# Side-chain requirements of a nanobody against an ECF sigma factor

A helical protein surface that mixes charged and nonpolar side chains poses a problem of balance. A binder gains by shielding nonpolar groups from water, but pays for each polar group that it buries without a partner. Here that problem was examined for an ECF sigma factor, or possibly one domain of it, and a nanobody (VHH) with its three binding loops, CDR1 to CDR3. None of these binders was made or assayed, and all structures and effects on binding are computational predictions.

Target sequence: MAALCKSGYTMDTQHKAIRALLSSMAPTRAEEAVRRVGLPSDEETAVLAVDVHGRSCLQVAEQLYVSVDTVKRLRRSAYQKLQDEIYTTR

Starting nanobody: EVQLVESGGRLVRTGGSLRLSCAASGSLSGIDFIGWFRQAPGKEREVVALIMLDPGSIWHADFVKGRFTISRDNAKNTVYLQMNSLKPEDTAVYYCAAPDVVRPRRYWGQGTQVTVSS

A model of the two together, with the target as the first chain:
Amino acid sequence: MAALCKSGYTMDTQHKAIRALLSSMAPTRAEEAVRRVGLPSDEETAVLAVDVHGRSCLQVAEQLYVSVDTVKRLRRSAYQKLQDEIYTTR
Amino acid sequence: EVQLVESGGRLVRTGGSLRLSCAASGSLSGIDFIGWFRQAPGKEREVVALIMLDPGSIWHADFVKGRFTISRDNAKNTVYLQMNSLKPEDTAVYYCAAPDVVRPRRYWGQGTQVTVSS
């Protein structure tokens, strides 16, 4: 499971809900949903690679020429933006 | 242009059960999930349970696991939240919503009040 990218990051209930949504959708549908948010390109790449396509944080870090910690930070930042889009109300 | 209307909230005693209904009218085209959310006075809204419209996968927050069950009746276009073993901490306004990850944002209705007495 996502053990390859597990770290000291502790997800709250809202972030766990978002991860559950992304991992239970059909991959093409999850990709569409994430891309429609308009995330910064590095955040979008990290979320799609790790949470939709199941790549390890190390694999993504190597491809982006950043640290594993940076990939985790990008994912955390992306989740906050996804949360804001989902829970925005009047 | 979907409309979601919650119903079924009422006063129940601790340990009791209650089923909430979320009737959907209009088109679900483009909607990925429907969820139950709740908000207690002075607190932020929190997610309770989610159901993916395709393929039907469900998710429940840890604080309700084993007590609440989300389900859907496709024929009636209705989503349910079965609430068992209710606690005073479950007292809140419960909302059914289909928030869009992207635009247009979905309107959250007025909700349905659940009150759990000691």

Residues were numbered sequentially along each chain, without an antibody numbering scheme. All substitutions were in the nanobody, and each variant was compared with the parent sequence, meaning the best design up to that point.

## Positions across the three loops

The first variant combined D32S in CDR1 with S57G in CDR2. The starting nanobody could not be placed reliably on the target, so Asp32 and Ser57 had no assignable contacts. The variant ranked worse and was set aside. Its placement was also uncertain, leaving no structural explanation.

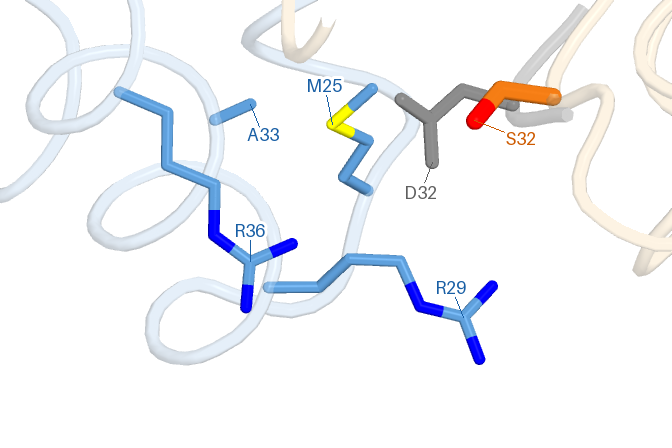
D32S, with the old side chain in gray, the new one in orange, and target residues Met25, Arg29, Ala33 and Arg36 in blue. Throughout, dashed lines are the polar contacts of just the one model drawn; some don't hold up in repeat predictions, and the text doesn't count them.

S57R alone replaced the small CDR2 serine, whose partners were unknown, with a long cationic residue. Computed binding stayed about level, and the parent sequence was kept. Arg57 lay against the target's Ser24, a contact that apparently added little.

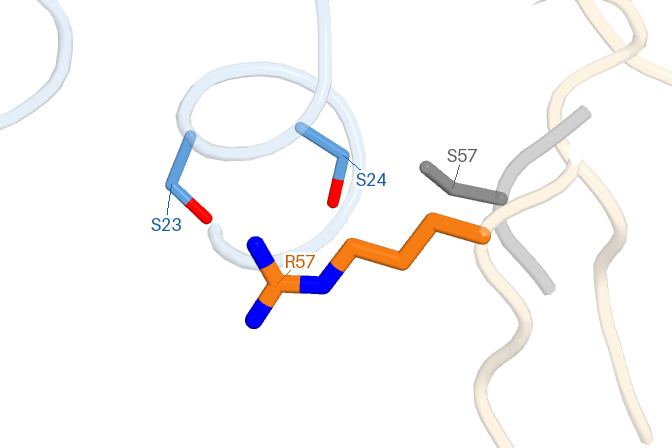
S57R beside target residues Ser23 and Ser24.

D32S+Y107N removed the CDR1 carboxylate and an aromatic ring in CDR3, neither with defined contacts. This pair was predicted to weaken binding. No dependable arrangement emerged, and the loss could not be assigned to either substitution.

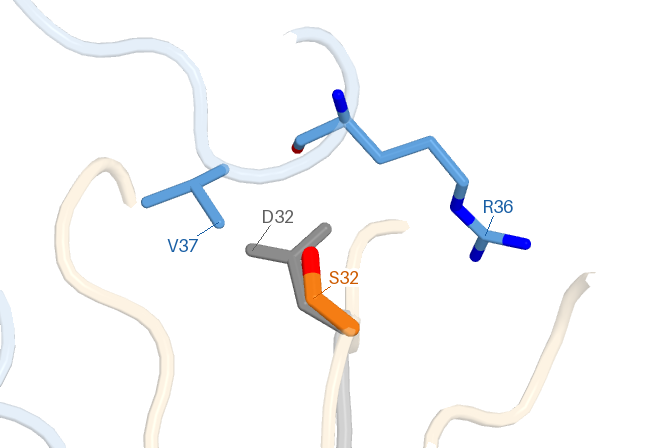
D32S near target residues Arg36 and Val37, with the old binder superposed on the new pose.

P55Y+W59V changed two CDR2 residues with likewise unresolved partners, adding a ring at position 55 and removing the indole at 59. The result was a poorer predicted binder. The modelled complex remained too uncertain to show why.

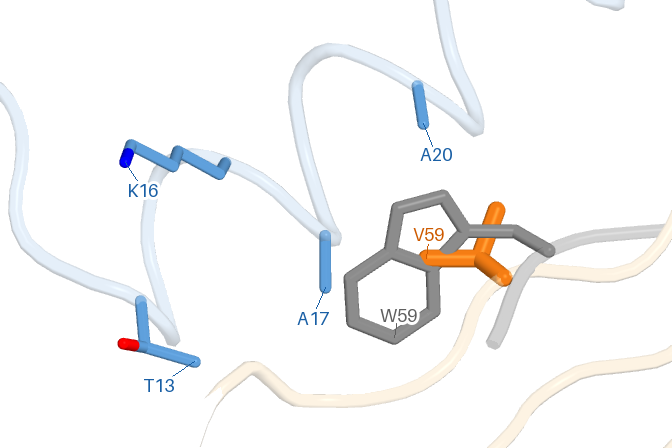
W59V with target residues Thr13, Lys16, Ala17 and Ala20.

In D32L+P99T, the CDR1 aspartate became nonpolar and a CDR3 proline became threonine, again with no prior contacts to go on. Computed binding went down, and the orientation stayed unresolved. Every replacement of Asp32 so far had fared worse, but always alongside another substitution.

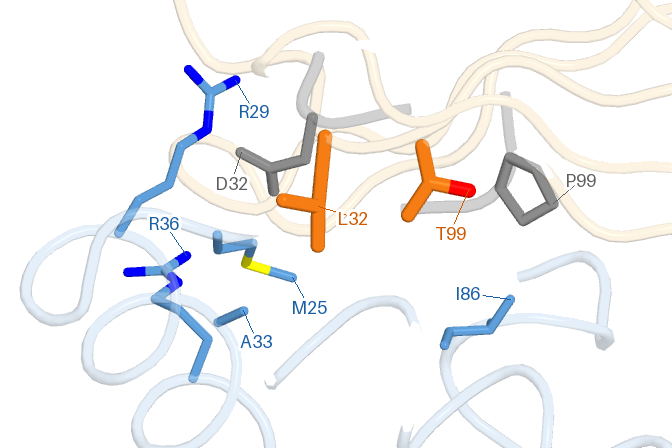
D32L+P99T among target residues Met25, Arg29, Ala33, Arg36 and Ile86.

## The middle of CDR3

V102I added one carbon to Val102, whose place on the target was undefined. It made no appreciable difference to predicted binding and was not retained. Ile102 nestled against target residues Ala33, Val34, Arg36 and Val37, showing that plausible packing need not bring a better ranking.

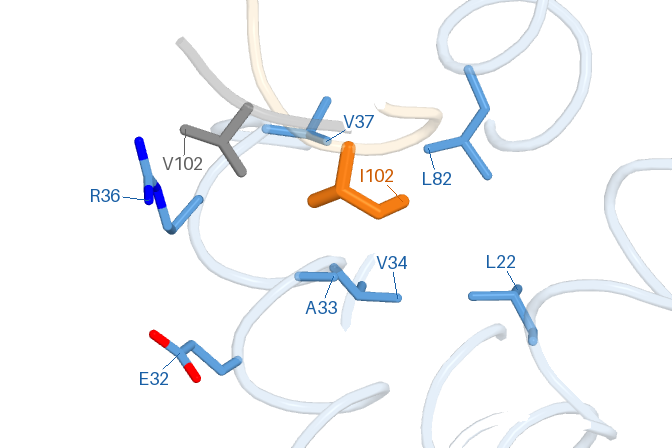
V102I near target residues Ala33, Val34, Arg36 and Val37, with the old binder overlaid on the new pose.

V102L+P104L put leucines at two CDR3 positions that lacked established contacts in the parent sequence. The variant ranked better and became the new parent sequence. Leu102 packed against the target's Glu32 and Ala33 and made a backbone hydrogen bond to Arg36, whereas Leu104 only grazed the target's Glu85. Added nonpolar surface or release of the proline's backbone constraint may have helped seat the loop, but the two substitutions were not separated.

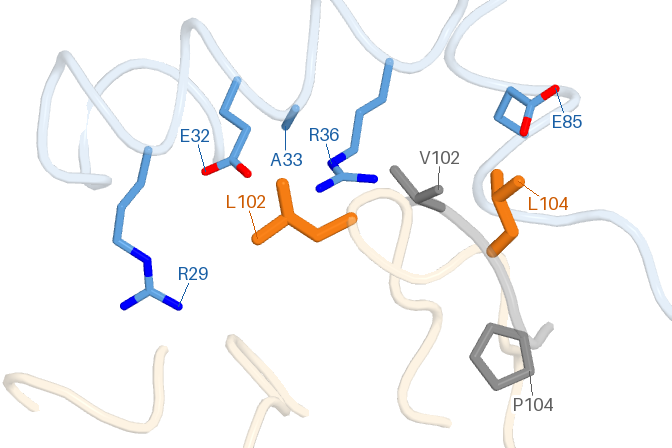
V102L+P104L with target residues Glu32, Ala33, Arg36 and Glu85, the old binder superposed on the new pose.

## CDR1 and CDR2 around the target's Leu21

F33H+L102V altered Phe33 in CDR1, which rested on the target's Leu21, and Leu102, which met the target's Glu32, Ala33 and Arg36. Computed binding fell sharply. The nanobody no longer had a credible placement, perhaps because the more polar histidine suited a leucine neighbor poorly while CDR3 was also altered.

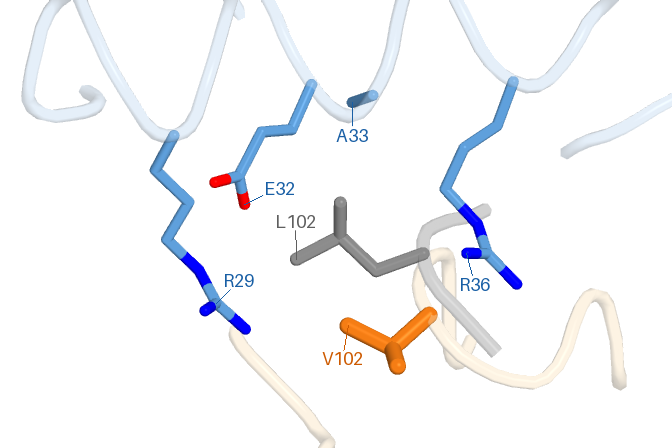
L102V with target residues Arg29, Glu32, Ala33 and Arg36.

M52N+L102V paired the same reversion with a change to Met52 in CDR2, another contact of the target's Leu21. This combination was expected to hurt binding and was dropped. It too lacked a reliable pose, although the smaller penalty suggested that, in this background, Met52 was easier to replace than Phe33.

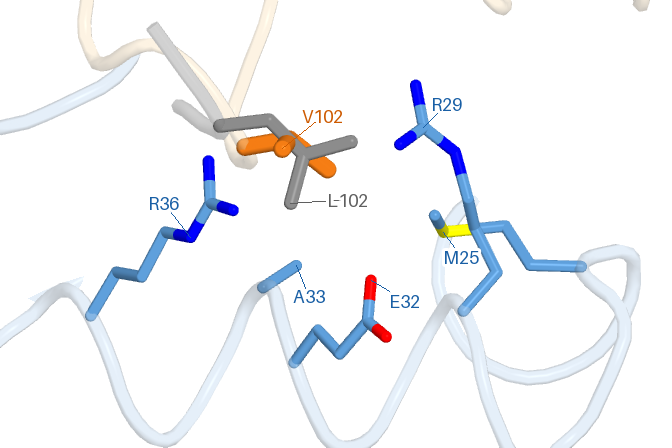
L102V amid target residues Met25, Arg29, Glu32, Ala33 and Arg36.

M52Q+W59L changed that methionine together with Trp59, which covered target residues Lys16, Ala17 and Ala20. The variant was a far poorer predicted binder, with no trustworthy orientation. Alanines leave a shallow surface on a helix, which leucine may cover less well than a broad indole, though the glutamine could also have contributed.

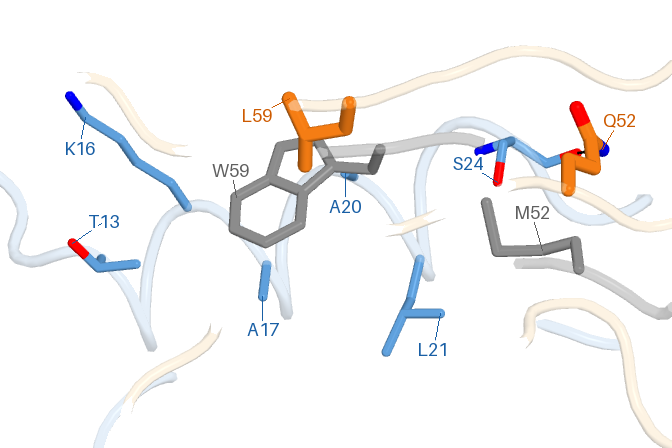
M52Q+W59L with target residues Lys16, Ala17, Ala20, Leu21 and Ser24.

## The base of CDR3 and the CDR2 face

P99L replaced the proline near the start of CDR3, which touched the target's Ile86. It was predicted to strengthen binding greatly and was carried forward. Leu99 packed against the target's Tyr87 instead, and contacts shifted well beyond it. The nanobody's Val47 gained a backbone hydrogen bond to target Gln14, Trp59 reached target Thr13, and Leu50 moved from target Ala17 to Leu21. Meanwhile, Met52 left target Leu21 and Arg106 lost its salt bridge with target Glu85. A larger nonpolar side chain on a freer backbone probably let the whole binding face settle differently.

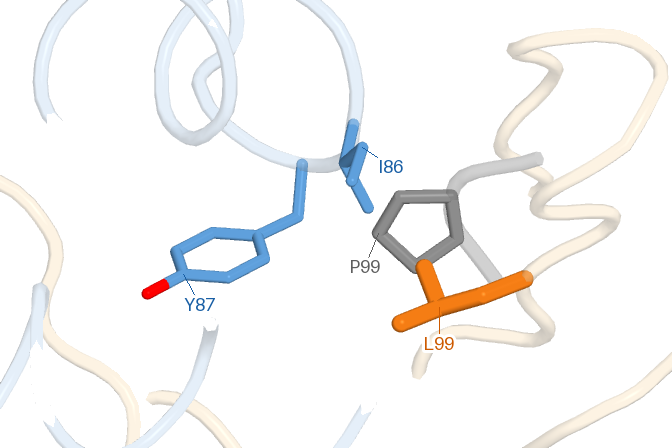
P99L beside target residues Ile86 and Tyr87.

M52N+L102V was then applied to this parent sequence, in which Met52 touched the target's Ser24 and Met25, and Leu102 its Arg29 and Glu32. Computed binding went up, and both substitutions were kept. Asn52 hydrogen-bonded to the side chain and backbone of target Ser24, while Val102 preserved the leucine's packing and added a backbone hydrogen bond to target Arg36. Elsewhere, Val101 replaced Leu50 against target Leu21, and Arg103 no longer lay close to the like-charged target Arg29.

The same pair had ranked worse before P99L, so its value depended on position 99. The shifted interface may have brought the short amide within reach of the serine, although neither member of the pair could be credited alone.

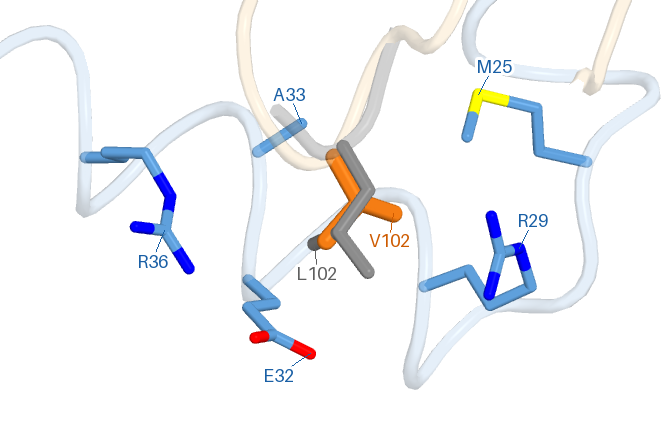
L102V facing target residues Met25, Arg29, Glu32, Ala33 and Arg36.

W59Y put a smaller aromatic residue where Trp59 spanned target residues Thr13, Lys16, Ala17 and Ala20. The variant ranked worse. Tyr59 still covered the last three but exchanged packing on Thr13 for a hydrogen bond to its backbone. Broad coverage by the indole appeared to be worth more than that polar contact.

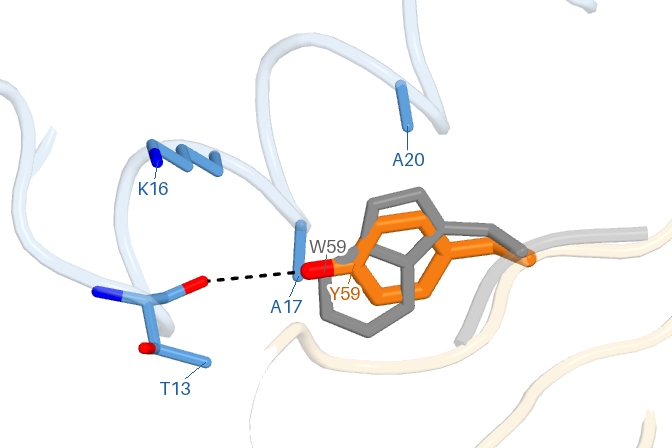
W59Y against target residues Thr13, Lys16, Ala17 and Ala20.

W59Q+L99M replaced the same tryptophan along with Leu99, the neighbor of the target's Tyr87. Predicted binding dropped steeply, and the complex could no longer be modelled with confidence. Loss of the aromatic surface would fit the other results at position 59, but a cost from methionine could not be excluded.

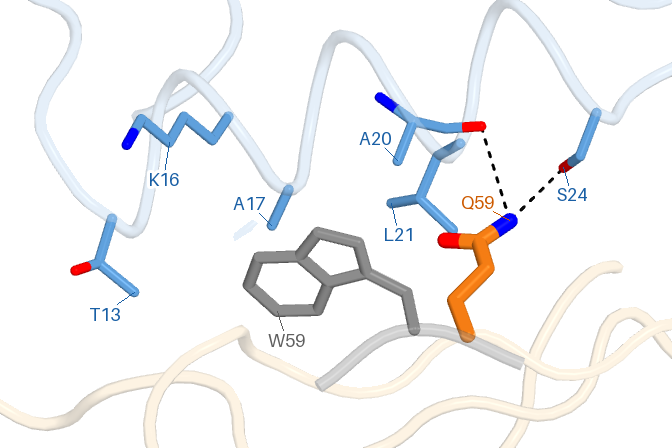
W59Q with target residues including Thr13, Lys16, Ala17 and Ala20.

## CDR3 and the target's charged residues

L50Y+V102D enlarged Leu50 in CDR2, which only brushed the target's Ala17 and Tyr87, and put a charge where Val102 met its Arg29, Glu32 and Arg36. The variant ranked far worse and had no well-defined placement. Despite the nearby arginines, aspartate may have been repelled by Glu32 or been costly to strip of water, and the tyrosine may have crowded the interface.

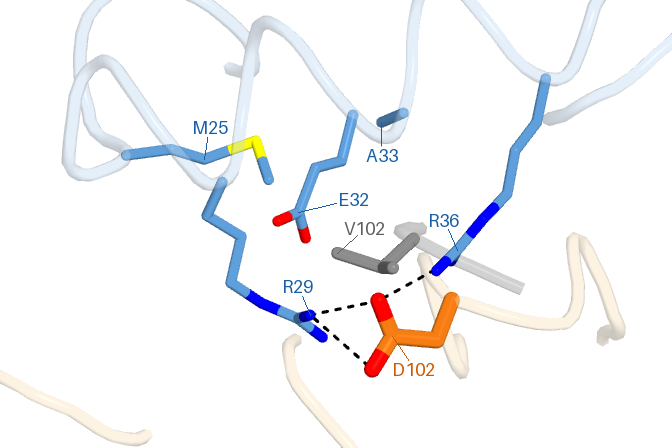
V102D among target residues Met25, Arg29, Glu32, Ala33 and Arg36.

L104K introduced a positive charge at Leu104, which by now lay against target residues Arg36, Val37 and Glu85. The substitution was expected to hurt binding, so leucine stayed. Lys104 formed a salt bridge with Glu85 and a hydrogen bond to the Arg36 backbone, and the nanobody's Asp100 paired with target Arg29. However, Val101 lost its packing on target Leu21, and Val102 its backbone hydrogen bond. The new polar interactions apparently did not repay these losses and the cost of desolvating the charges.

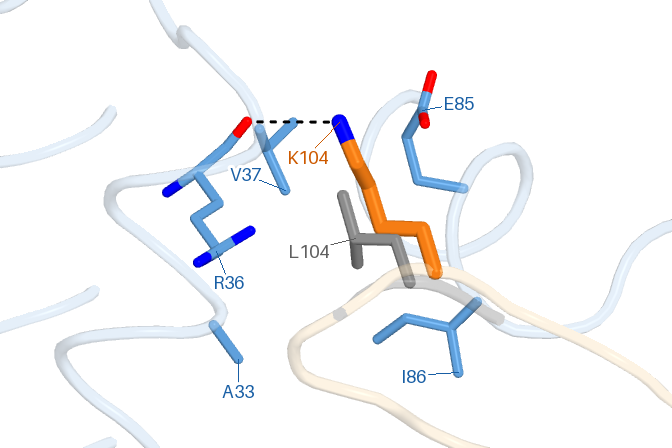
L104K with target residues Arg36, Val37, Glu85 and Ile86.

R106L replaced a CDR3 arginine that hydrogen-bonded to the target backbone at Glu85 and Thr88 and lay along Tyr87 and Thr88. This gave a poorer predicted binder. Leu106 packed against target Ile86 and Tyr87, but its side chain could donate no hydrogen bonds. Their loss was a likely cause, perhaps compounded by the loss of the distant bond between Val47 and target Gln14.

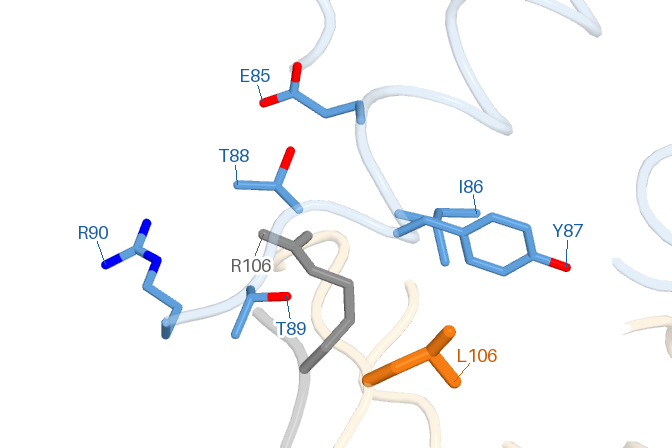
R106L alongside the target segment from Glu85 to Arg90.

V102D+R106H changed both the valine beside the target's Arg29 and Glu32 and the arginine that held its C-terminal backbone. Computed binding went down markedly. The nanobody adopted a different pose, in which Asp102 touched target Lys6 and made a backbone hydrogen bond to Arg19, while His106 hydrogen-bonded to target Ser23. These contacts more likely reflected disruption of the former interface than a useful alternative.

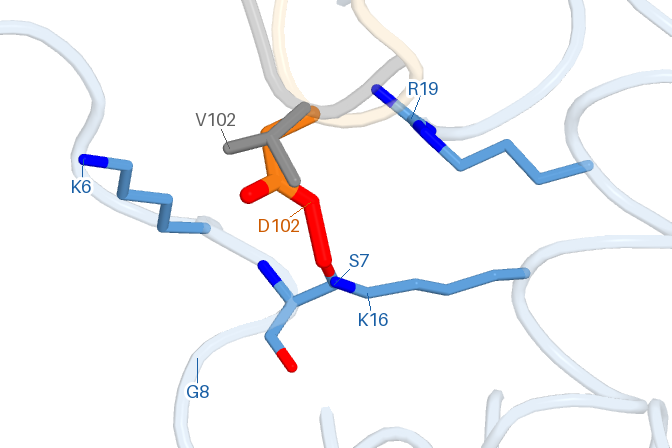
V102D near target residues Lys6, Lys16 and Arg19, with the old binder overlaid on the new pose.

## The interface as a whole

The best design carried M52N+P99L+P104L, position 102 having returned to valine. It ranked far better than the start, although its interface was predicted with only moderate confidence.

Final nanobody: EVQLVESGGRLVRTGGSLRLSCAASGSLSGIDFIGWFRQAPGKEREVVALINLDPGSIWHADFVKGRFTISRDNAKNTVYLQMNSLKPEDTAVYYCAALDVVRLRRYWGQGTQVTVSS

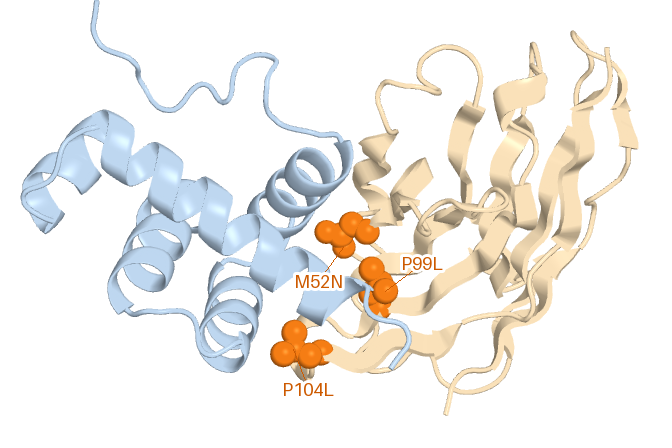
The final complex, with the target in pale blue, the nanobody in pale orange, and side chains that differ from the start as orange spheres.

The predictions favored broad nonpolar coverage of the target's helices. The clearest cases were tryptophan at 59, over the target's Thr13 to Ala20, and leucine at 99, against its Tyr87. Leucine was also preferred to lysine at 104, and aliphatic residues suited 102. In the model, Phe33 and Val101 covered the target's Leu21 and Met25, while framework residues Phe37 and Val47 joined the packing on its Tyr87.

The favored polar residues had specific partners: arginine at 106 for the target's C-terminal backbone and, with Leu99 and Val102 present, asparagine at 52 for its Ser24. The nanobody's Asp32 and Asp62 formed modelled salt bridges with target Arg29 and Lys16, respectively, though their contributions were not isolated.

The predictions argued against proline at 99, a smaller residue at 59, and trading the hydrogen bonds at 106 for packing or the packing at 104 for a salt bridge. Histidine at 33 and aspartate at 102 were also disfavored, on the weaker evidence of paired substitutions.